Researcher: The target is a bacterial nitroreductase family deazaflavin-dependent oxidoreductase, with this sequence: MTDFNAQVIEEFRANNGKVEMFGDNPVIILHTIGAKSGLVREIPLVTLKDGDDRYIFASKGGATTNPDWYHNLKANPEIDIEEPGEKYRARLVELPADEAAARIQEQATFMPQFAEYVETAAPRVIPAFKVERI

The starting minibinder is: GREEIIRALRESGDFLERAYREIRRRGVRNPRLLAALERIIRKAREAAREGLPLRVLESVAKSSRFSVAAARAVLRSLESGASPDEFDDIDF

Folding the sequences together gives this model.
């Protein structure tokens, strides 16, 4: 049985980071650590690029709860990040809510569905993290 | 142009309705995924019908194209044997 995330990651690795589902939107892979298991869990996400800076969002398609990887990341915020052709160590720093909201609106200029996710997730404020290379 | 965008919205809505039915037929019961598909189908149909400003039509068309690609990827994954329960964290 094939995991959906595993299929996305396979496509990412085979096509220099390009995944059909995400079009021209950049993707990174988080090598999160399970908060209870300690096992690495690979999570593919679109990322917002701002020069050398990277941001990710716990949008979960506009759900009213955070994804499991949010909790894992809060427990273990220093992880490996995979981009096309490179892997590096990073600390994931959660943004203040007002800054997260601003970055989500910026992401919505590339992927308009993110504006809808803000509405459907309410009153949950969708968390955002800055990816800081260490 | 406007006519081309409206045509694309109709085509996207039609595909998404077929995809929605097939995703359900294959056992997906995730209420968030199903509700997300229902919302984008509704948005595409309303935008195609309602005479909205061009900027709004373009935005809905962009979201609809993303959703079409995502639905296609979900269907491919299900065809390859993925569990219907695997799609909890997907952005649509």
């Amino acid at each position: 049985m094939t995991d959906f995330n595993a299929q996305v990651i396979e496509e990412f690795r085979a096509n220099n980071g390009k995944v059909e589902m995400f079009g021209d939107n950049p993707v990174i892979i988080l090598h999160t650590i399970g908060a209870k298991s300690g096992l690495v869990r690979e999570i593919p996400l679109v990322t917002l690029k701002d020069g050398d800076d990277r941001y990710i969002f716990a949008s979960k398609g506009g759900a009213t709860t955070n994804p499991d990887w949010y909790h894992n990341l809060k427990a273990n915020p220093e992880i490996d990040i995979e981009e096309p052709g490179e892997k590096y160590r990073a600390r994931l720093v959660e943004l203040p809510a007002d800054e997260a909201a601003a970055r989500i609106q910026e992401q919505a200029t590339f992927m308009p569905q993110f504006a809808e996710y803000v509405e459907t997730a309410a009153p949950r404020v969708i968390p955002a993290f800055k990816v800081e290379r260490i | 142009g406007r006519e081309e965008i409206i045509r694309a919205l109709r085509e996207s809505g039609d595909f998404l309705e077929r995809a929605y039915r097939e995703i359900r037929r294959r056992g997906v019961r995730n209420p968030r995924l199903l509700a997300a598909l229902e919302r984008i189908i509704r948005k595409a149909r309303e935008a195609a019908r309602e005479g909205l400003p061009l900027r709004v039509l373009e935005s809905v068309a962009k979201s609809s194209r993303f959703s079409v690609a995502a639905a296609r990827a979900v269907l491919r994954s299900l065809e390859s044997g993925a569990s219907p329960d695997e799609f909890d964290d997907i952005d649509f």

Modeller: All structures and binding outcomes here come from computation, not measurement.

Researcher: What does Val74Ile do in the binder's third helix?

Modeller: Predicted binding is essentially unchanged. Val74 only grazes target Phe4, and the extra carbon of isoleucine lets it rest against the ring. That closer fit brings no evident benefit, so the starting design remains the parent sequence.

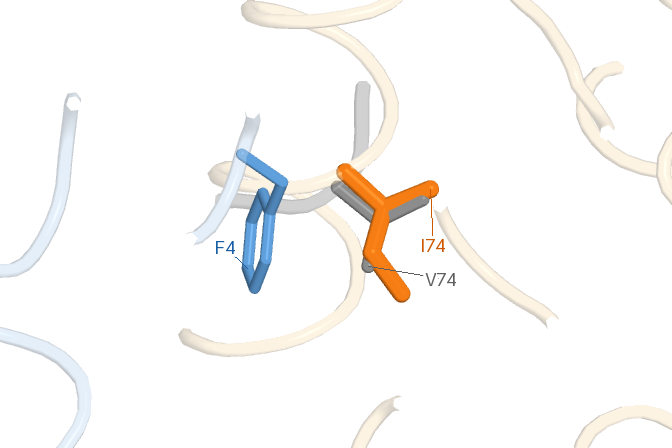
Val74Ile is shown beside target Phe4, with the old side chain gray, the new one orange and the target blue. Dashes in these pictures mark polar contacts in a single prediction; some don't hold up in repeat predictions, and the text doesn't count them.

Researcher: And Phe66Asp/Glu86Lys, in the third and fourth helices?

Modeller: Predicted binding is far weaker, and the pair is dropped. In the parent sequence, Phe66 lies against target Phe22, Met111 and Gln113, while Glu86 sits by target Asp3. The variant cannot be placed reliably on the target. Putting a carboxylate into a largely oily patch is a plausible cause, but this step does not separate the replacements.

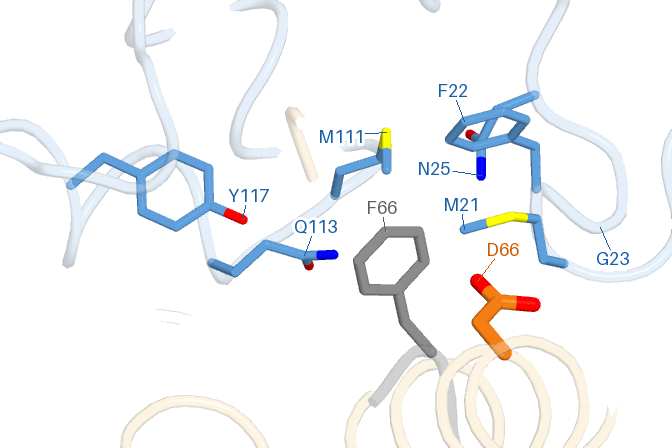
Phe66Asp is shown among target residues including Met21, Phe22, Met111 and Gln113.

Researcher: How does Ser80Arg/Phe92Leu fare?

Modeller: It gives far stronger predicted binding and becomes the parent sequence. Ser80, in the third helix, hardly reaches target Gln7, whereas the long, positive arginine forms a salt bridge with target Asp3. At the binder's C-terminus, Leu92 keeps the backbone hydrogen bond to target Tyr117, adds one to the backbone of Gly61, and nestles against Phe4 and Met21. Binder Ser77 also gains a hydrogen bond to Asp3. Charge pairing and a better seated tail may both contribute.

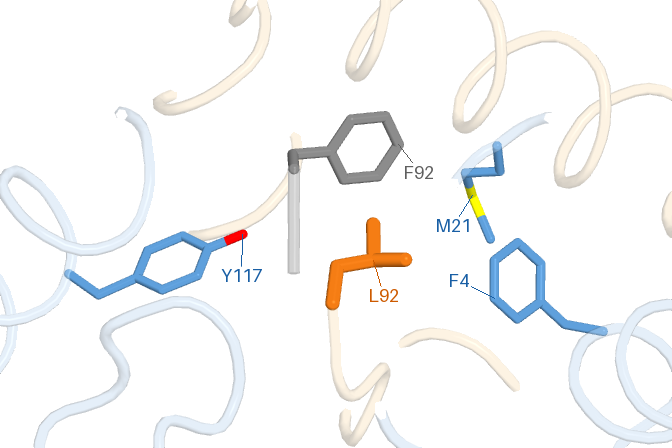
Phe92Leu is shown with target Phe4, Met21 and Tyr117, the old binder overlaid on the new pose.

Researcher: What about Asp91Ala in that tail?

Modeller: Binding is predicted to be weaker, so Asp91 stays. The aspartate hydrogen bonds to target Trp69 and the backbone of Lys60, while alanine merely touches target Gly61. A methyl group cannot accept hydrogen bonds, which suggests that the tail loses a polar anchor.

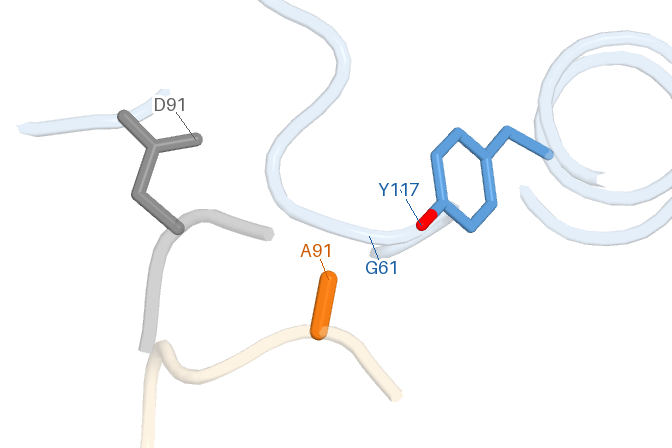
Asp91Ala is shown with target Gly61 and Tyr117, the old binder overlaid on the new pose.

Researcher: What comes of Ser63Gln/Glu86Trp?

Modeller: Predicted binding holds about level, and neither is kept. In the third helix, Ser63 only brushes target Pro112 and Gln113; the longer glutamine lies along Gln113 and hydrogen bonds to Glu116. Binder Trp86 covers target Asp3 and Phe4 but gives up the glutamate's hydrogen bonds to their backbone. The gains and losses may cancel.

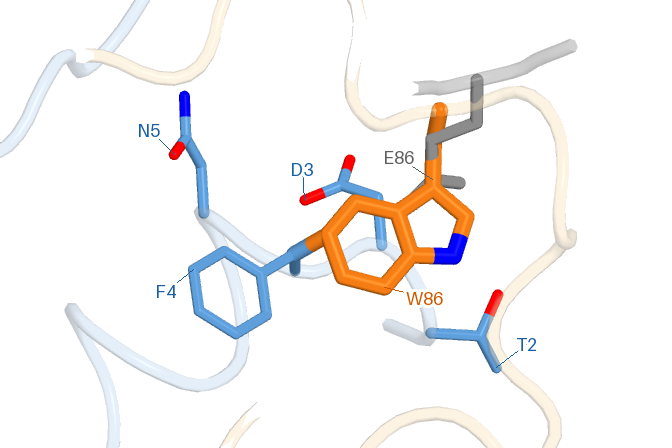
Glu86Trp is shown with target Thr2, Asp3, Phe4 and Asn5.

Researcher: And Arg80Met/Ile90Pro?

Modeller: That pair makes predicted binding far weaker and is discarded. No dependable bound arrangement emerges. Methionine cannot reproduce the salt bridge from binder Arg80 to target Asp3, and proline constrains the tail's backbone where Ile90 meets target Phe4. Either could be responsible.

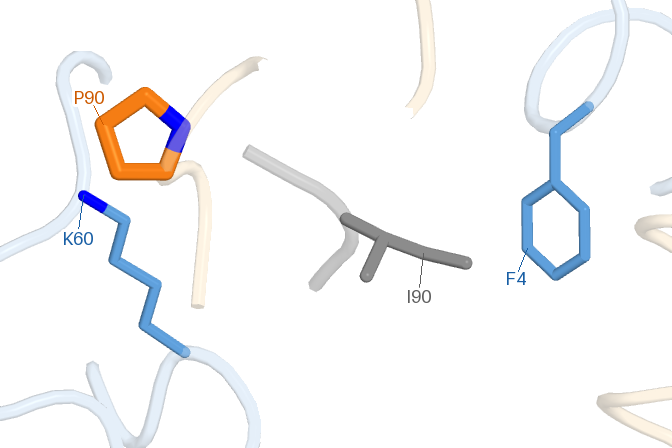
Ile90Pro is shown with target Phe4 and Lys60, the variant overlaid on the earlier design's pose.

Researcher: What does Arg76Tyr do in the third helix?

Modeller: Predicted binding is weaker, so arginine stays. Both side chains lie against target Gln7, but only arginine hydrogen bonds to it. Neighbouring binder Ser77 also loses its hydrogen bonds to target Asp3 and the Phe4 backbone. The rigid ring seems to unsettle this polar network.

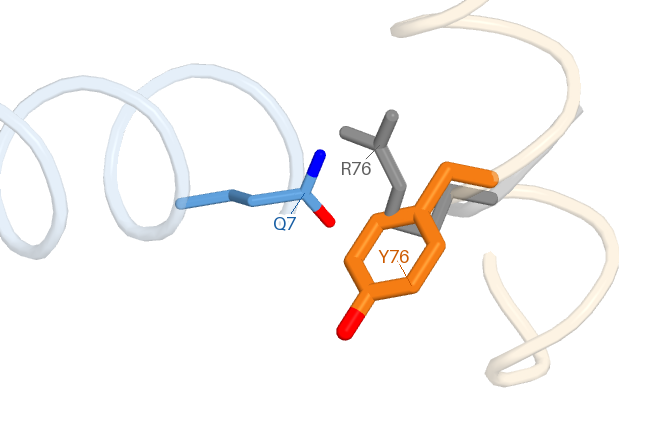
Arg76Tyr is shown beside target Gln7.

Researcher: And Lys43Gly, in the second helix?

Modeller: The prediction is weaker binding, and lysine is retained. Its salt bridge with target Glu116 disappears, and glycine makes no lasting contact. Losing a polar partner for Glu116 probably matters, and glycine may also loosen the helix.

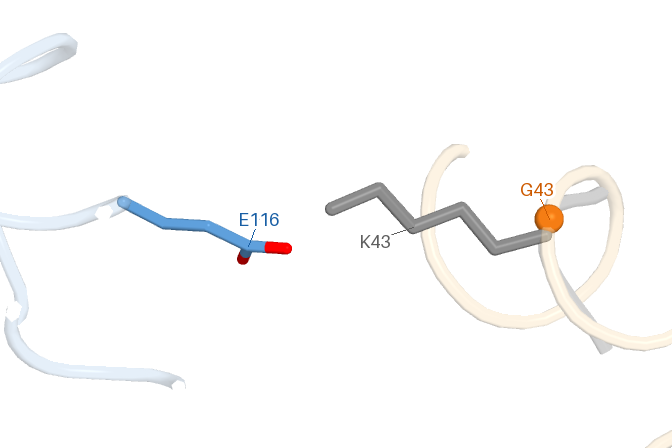
Lys43Gly is shown beside target Glu116.

Researcher: How about Ala69Phe/Glu86Tyr?

Modeller: Modelled binding is far weaker, so both are left behind. Ala69, in the third helix, sits against target Met21, and Glu86 hydrogen bonds to the backbone of target Asp3 and Phe4. The variant has no trustworthy placement. Since tryptophan at 86 is tolerated alongside Ser63Gln, crowding by Phe69 is a reasonable suspicion, though it is not isolated.

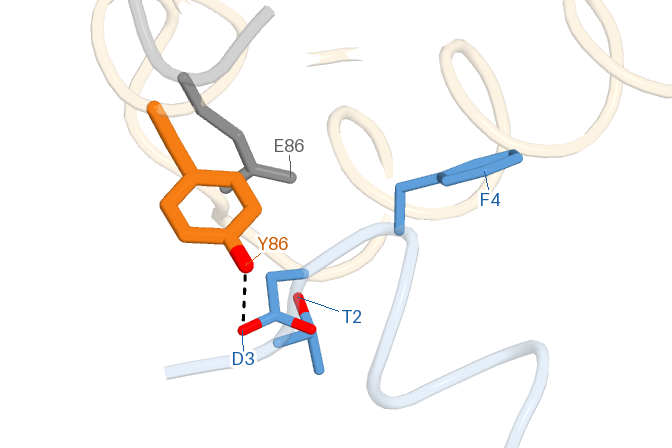
Glu86Tyr is shown with target Thr2, Asp3 and Phe4.

Researcher: What happens with Ala73Val, a turn further along the third helix?

Modeller: Predicted binding is far stronger, and Val73 enters the parent sequence. Alanine already touches target Phe4 and hydrogen bonds through its backbone to Gln7. Valine keeps both interactions and also presses against Gln7, while binder Ala70 regains contact with target Met21. The added methyl groups probably fill spare room, outweighing the tail's lost contacts from Asp91 to target Trp69 and from Leu92 to Phe4.

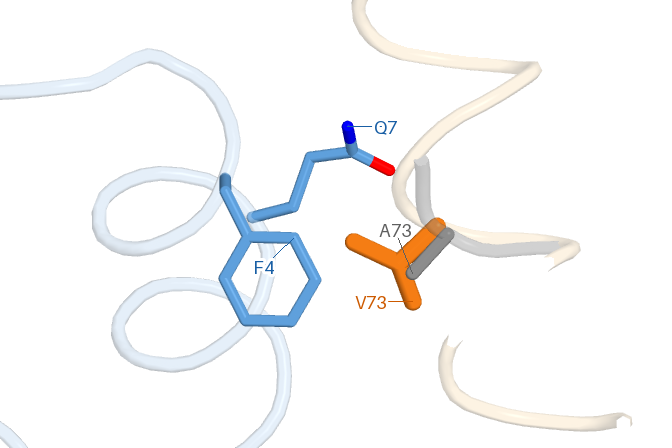
Ala73Val is shown with target Phe4 and Gln7.

Researcher: And Arg32Asp/Ser67Phe, in the second and third helices?

Modeller: Binding is predicted to be stronger, and both are carried forward. Asp32 loses arginine's hydrogen bond to the backbone of target Lys60 but stays against Ala63. A negative charge may suit the neighbourhood of that lysine better. Ser67 has no regular partner, and Phe67 only skims target Gln113 and Tyr117. The tail picks up contacts with target Asp68 and Leu45, but nothing clearly explains the gain or assigns it to one replacement.

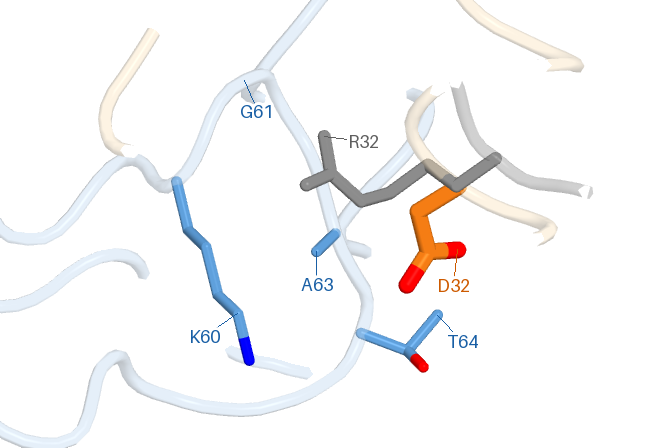
Arg32Asp is shown with target Lys60, Gly61, Ala63 and Thr64.

Researcher: What does Arg76Asn/Asp89Met give?

Modeller: Weaker predicted binding, so the parent sequence stands. Asn76 preserves the hydrogen bond and packing with target Gln7. In the tail, Asp89 forms a salt bridge with target Lys60, lies against Pro67 and Asp68, and hydrogen bonds to the Asp68 backbone. Methionine trades all that for contact with target Thr2. This looks the likelier cost, although shortening residue 76 may contribute.

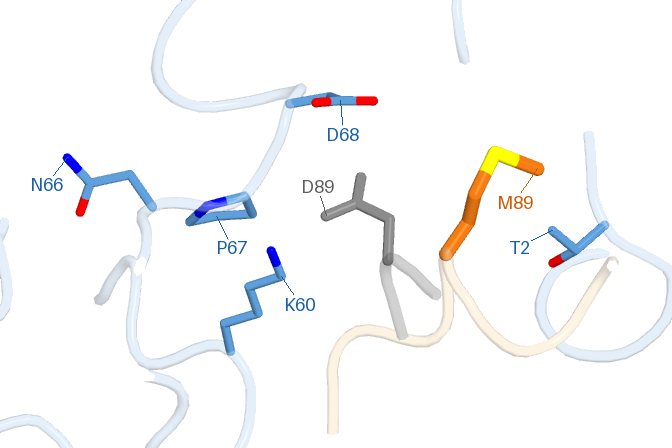
Asp89Met is shown with target Thr2, Lys60, Asn66, Pro67 and Asp68.

Researcher: And Phe66Ser/Ile90Gln?

Modeller: Predicted binding comes out weaker, and neither is adopted. Binder Phe66 spans target Met21, Phe22, Met111 and Gln113, whereas serine offers only a hydrogen bond to the Met21 backbone. Gln90 still meets target Phe4 as isoleucine does. Uncovering the hydrophobic patch is probably the main loss, though a more polar residue 90 could add to it.

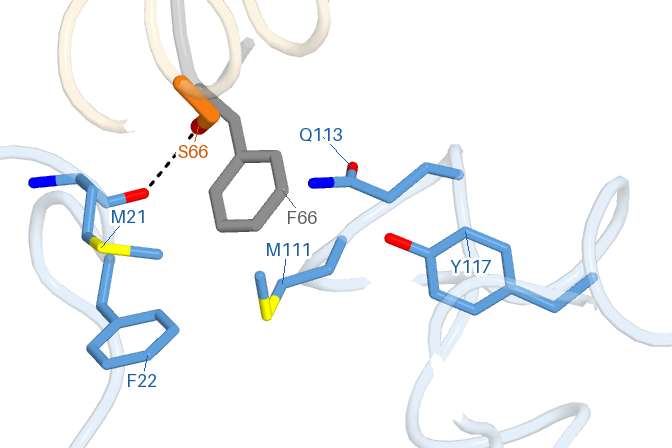
Phe66Ser is shown with target Met21, Phe22, Met111, Gln113 and Tyr117.

Researcher: How does Ser59Asp/Ala69Leu fare in the third helix?

Modeller: There is little change in predicted binding, so the pair is not kept. Binder Asp59 rests on target Pro112, which serine scarcely reaches. Leu69 retains alanine's contact with target Met21 and extends to Glu20, which also gains a salt bridge from binder Arg65. Leucine evidently fits, but added contacts need not bring a net benefit.

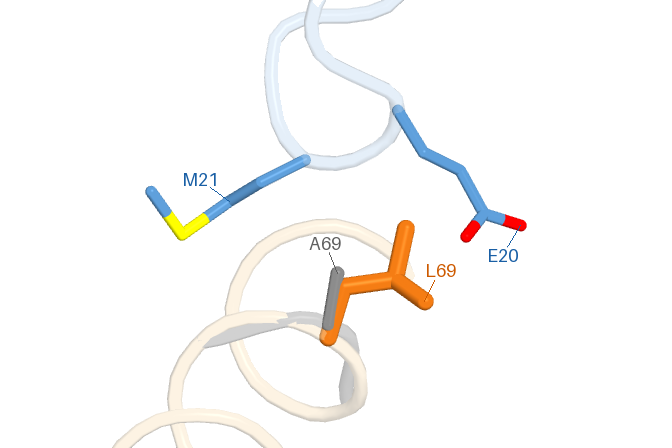
Ala69Leu is shown with target Glu20 and Met21.

Researcher: What about Phe67Asn/Ile90Leu?

Modeller: Predicted binding is about the same, leaving the parent sequence in place. Asn67 gives up the ring's faint contact with target Gln113 and Tyr117, while Leu90 takes over isoleucine's place against target Phe4. This hints that Phe67 contributes little, and that Arg32Asp may be the more useful half of their shared step.

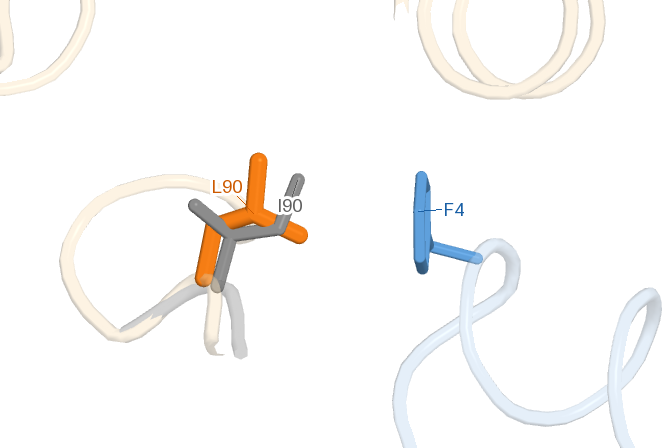
Ile90Leu is shown beside target Phe4.

Researcher: And Ala36His/Phe66Leu?

Modeller: Computed binding is weaker, and both are set aside. In the second helix, Ala36 just reaches target Gly61, while histidine leans on Tyr117. Leu66 holds target Met21 and Phe22 but loses Met111 and Gln113, and binder Lys62 and Ser63 lose contacts with Pro112 and the Gln113 backbone. Leucine may be too small to bridge the patch, though the histidine cannot be ruled out.

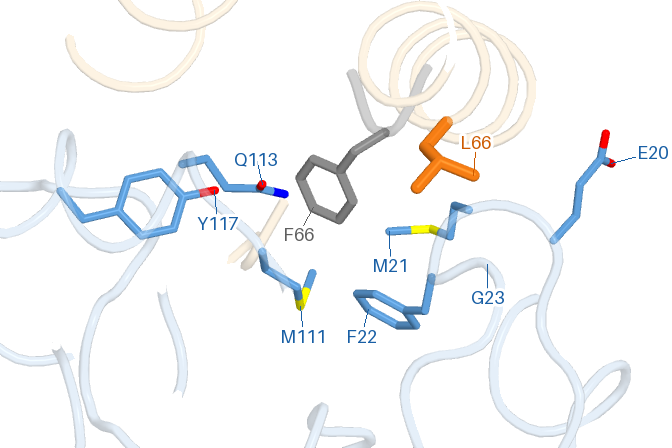
Phe66Leu is shown among target residues including Met21, Phe22, Met111 and Gln113.

Researcher: What does Arg39Ser/Lys43His do in the second helix?

Modeller: It leaves predicted binding much as it is and is not carried forward. Both salt bridges to target Glu116 become hydrogen bonds, and residue 39 no longer touches target Thr120. Set beside Lys43Gly, this suggests that Glu116 needs polar partners but not necessarily charged ones.

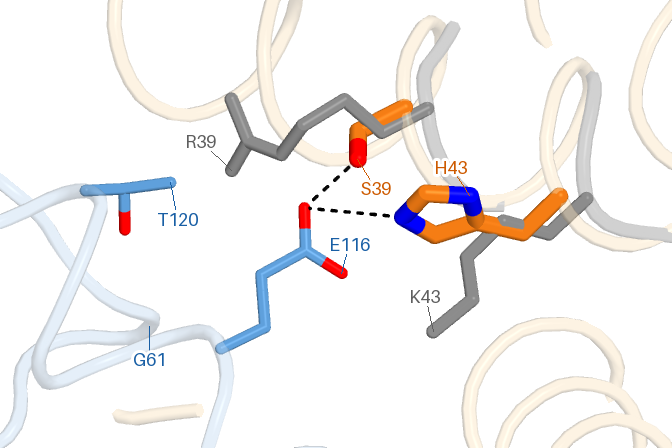
Arg39Ser/Lys43His is shown with target Gly61, Glu116 and Thr120.

Researcher: And Arg76Gln/Phe87Gln?

Modeller: Predicted binding is weaker, so neither stays. Gln76 still hydrogen bonds to target Gln7 but no longer lies against it. In the fourth helix, Gln87 loses the phenylalanine's contact with target Phe4. Binder Val73 and Ser77 lose hydrogen bonds too, and new salt bridges to target Lys60 and Glu10 do not compensate. Either replacement could loosen the hold on the target's N-terminal helix.

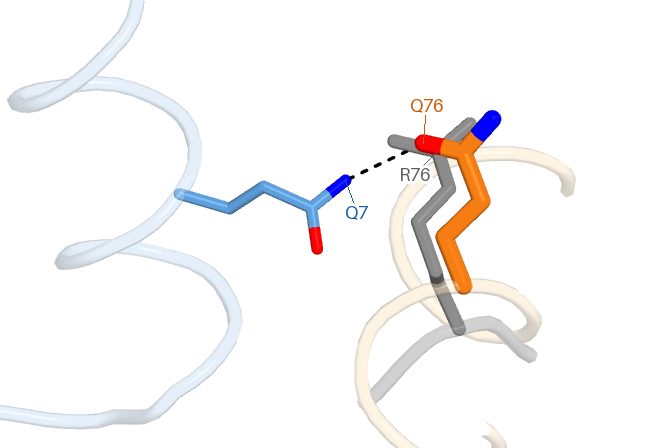
Arg76Gln is shown beside target Gln7.

Researcher: Which design ranks highest overall?

Modeller: The one carrying Arg32Asp/Ser67Phe/Ala73Val/Ser80Arg/Phe92Leu, with a confidently modelled interface and far stronger predicted binding than the start. Its sequence is: GREEIIRALRESGDFLERAYREIRRRGVRNPDLLAALERIIRKAREAAREGLPLRVLESVAKSSRFFVAAARVVLRSLERGASPDEFDDIDL

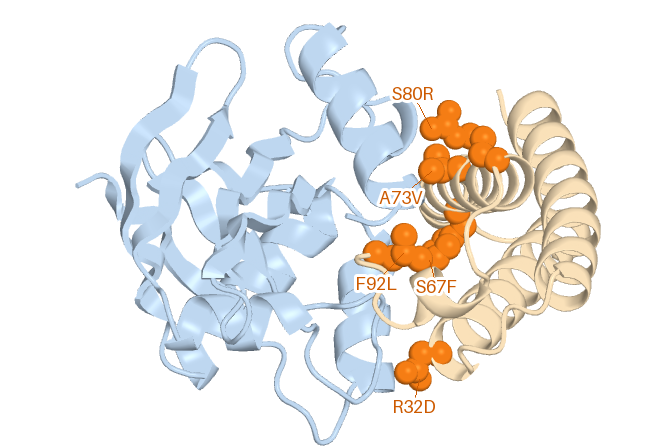
The final complex is shown with the target pale blue, the binder pale orange and side chains that differ from the start as orange spheres.

Researcher: What does this target want from a binder?

Modeller: The predictions favor hydrophobic cover for two areas. Target Phe4 is surrounded by binder Val73, Val74, Phe87 and Ile90, with valine at 73 the clearest single gain. The patch at target Met21, Phe22 and Met111 appears best served by an aromatic ring at binder position 66, with alanine or leucine beside it at 69.

Around these, they favor matched polar groups on the binder: Arg80 for target Asp3, Arg76 for Gln7, and hydrogen bond donors at 39 and 43 for Glu116. Aspartates at 89 and 91 seem to secure the tail near target Lys60 and Trp69. Arg80, Leu92 and Asp32 are supported only by paired steps.

The things to avoid are glycine at 43, tyrosine at 76 and alanine at 91, each of which weakens predicted binding alone. Paired steps also argue, less firmly, against smaller or charged residues at 66, phenylalanine at 69, glutamine at 87, methionine at 80 or 89, and proline at 90.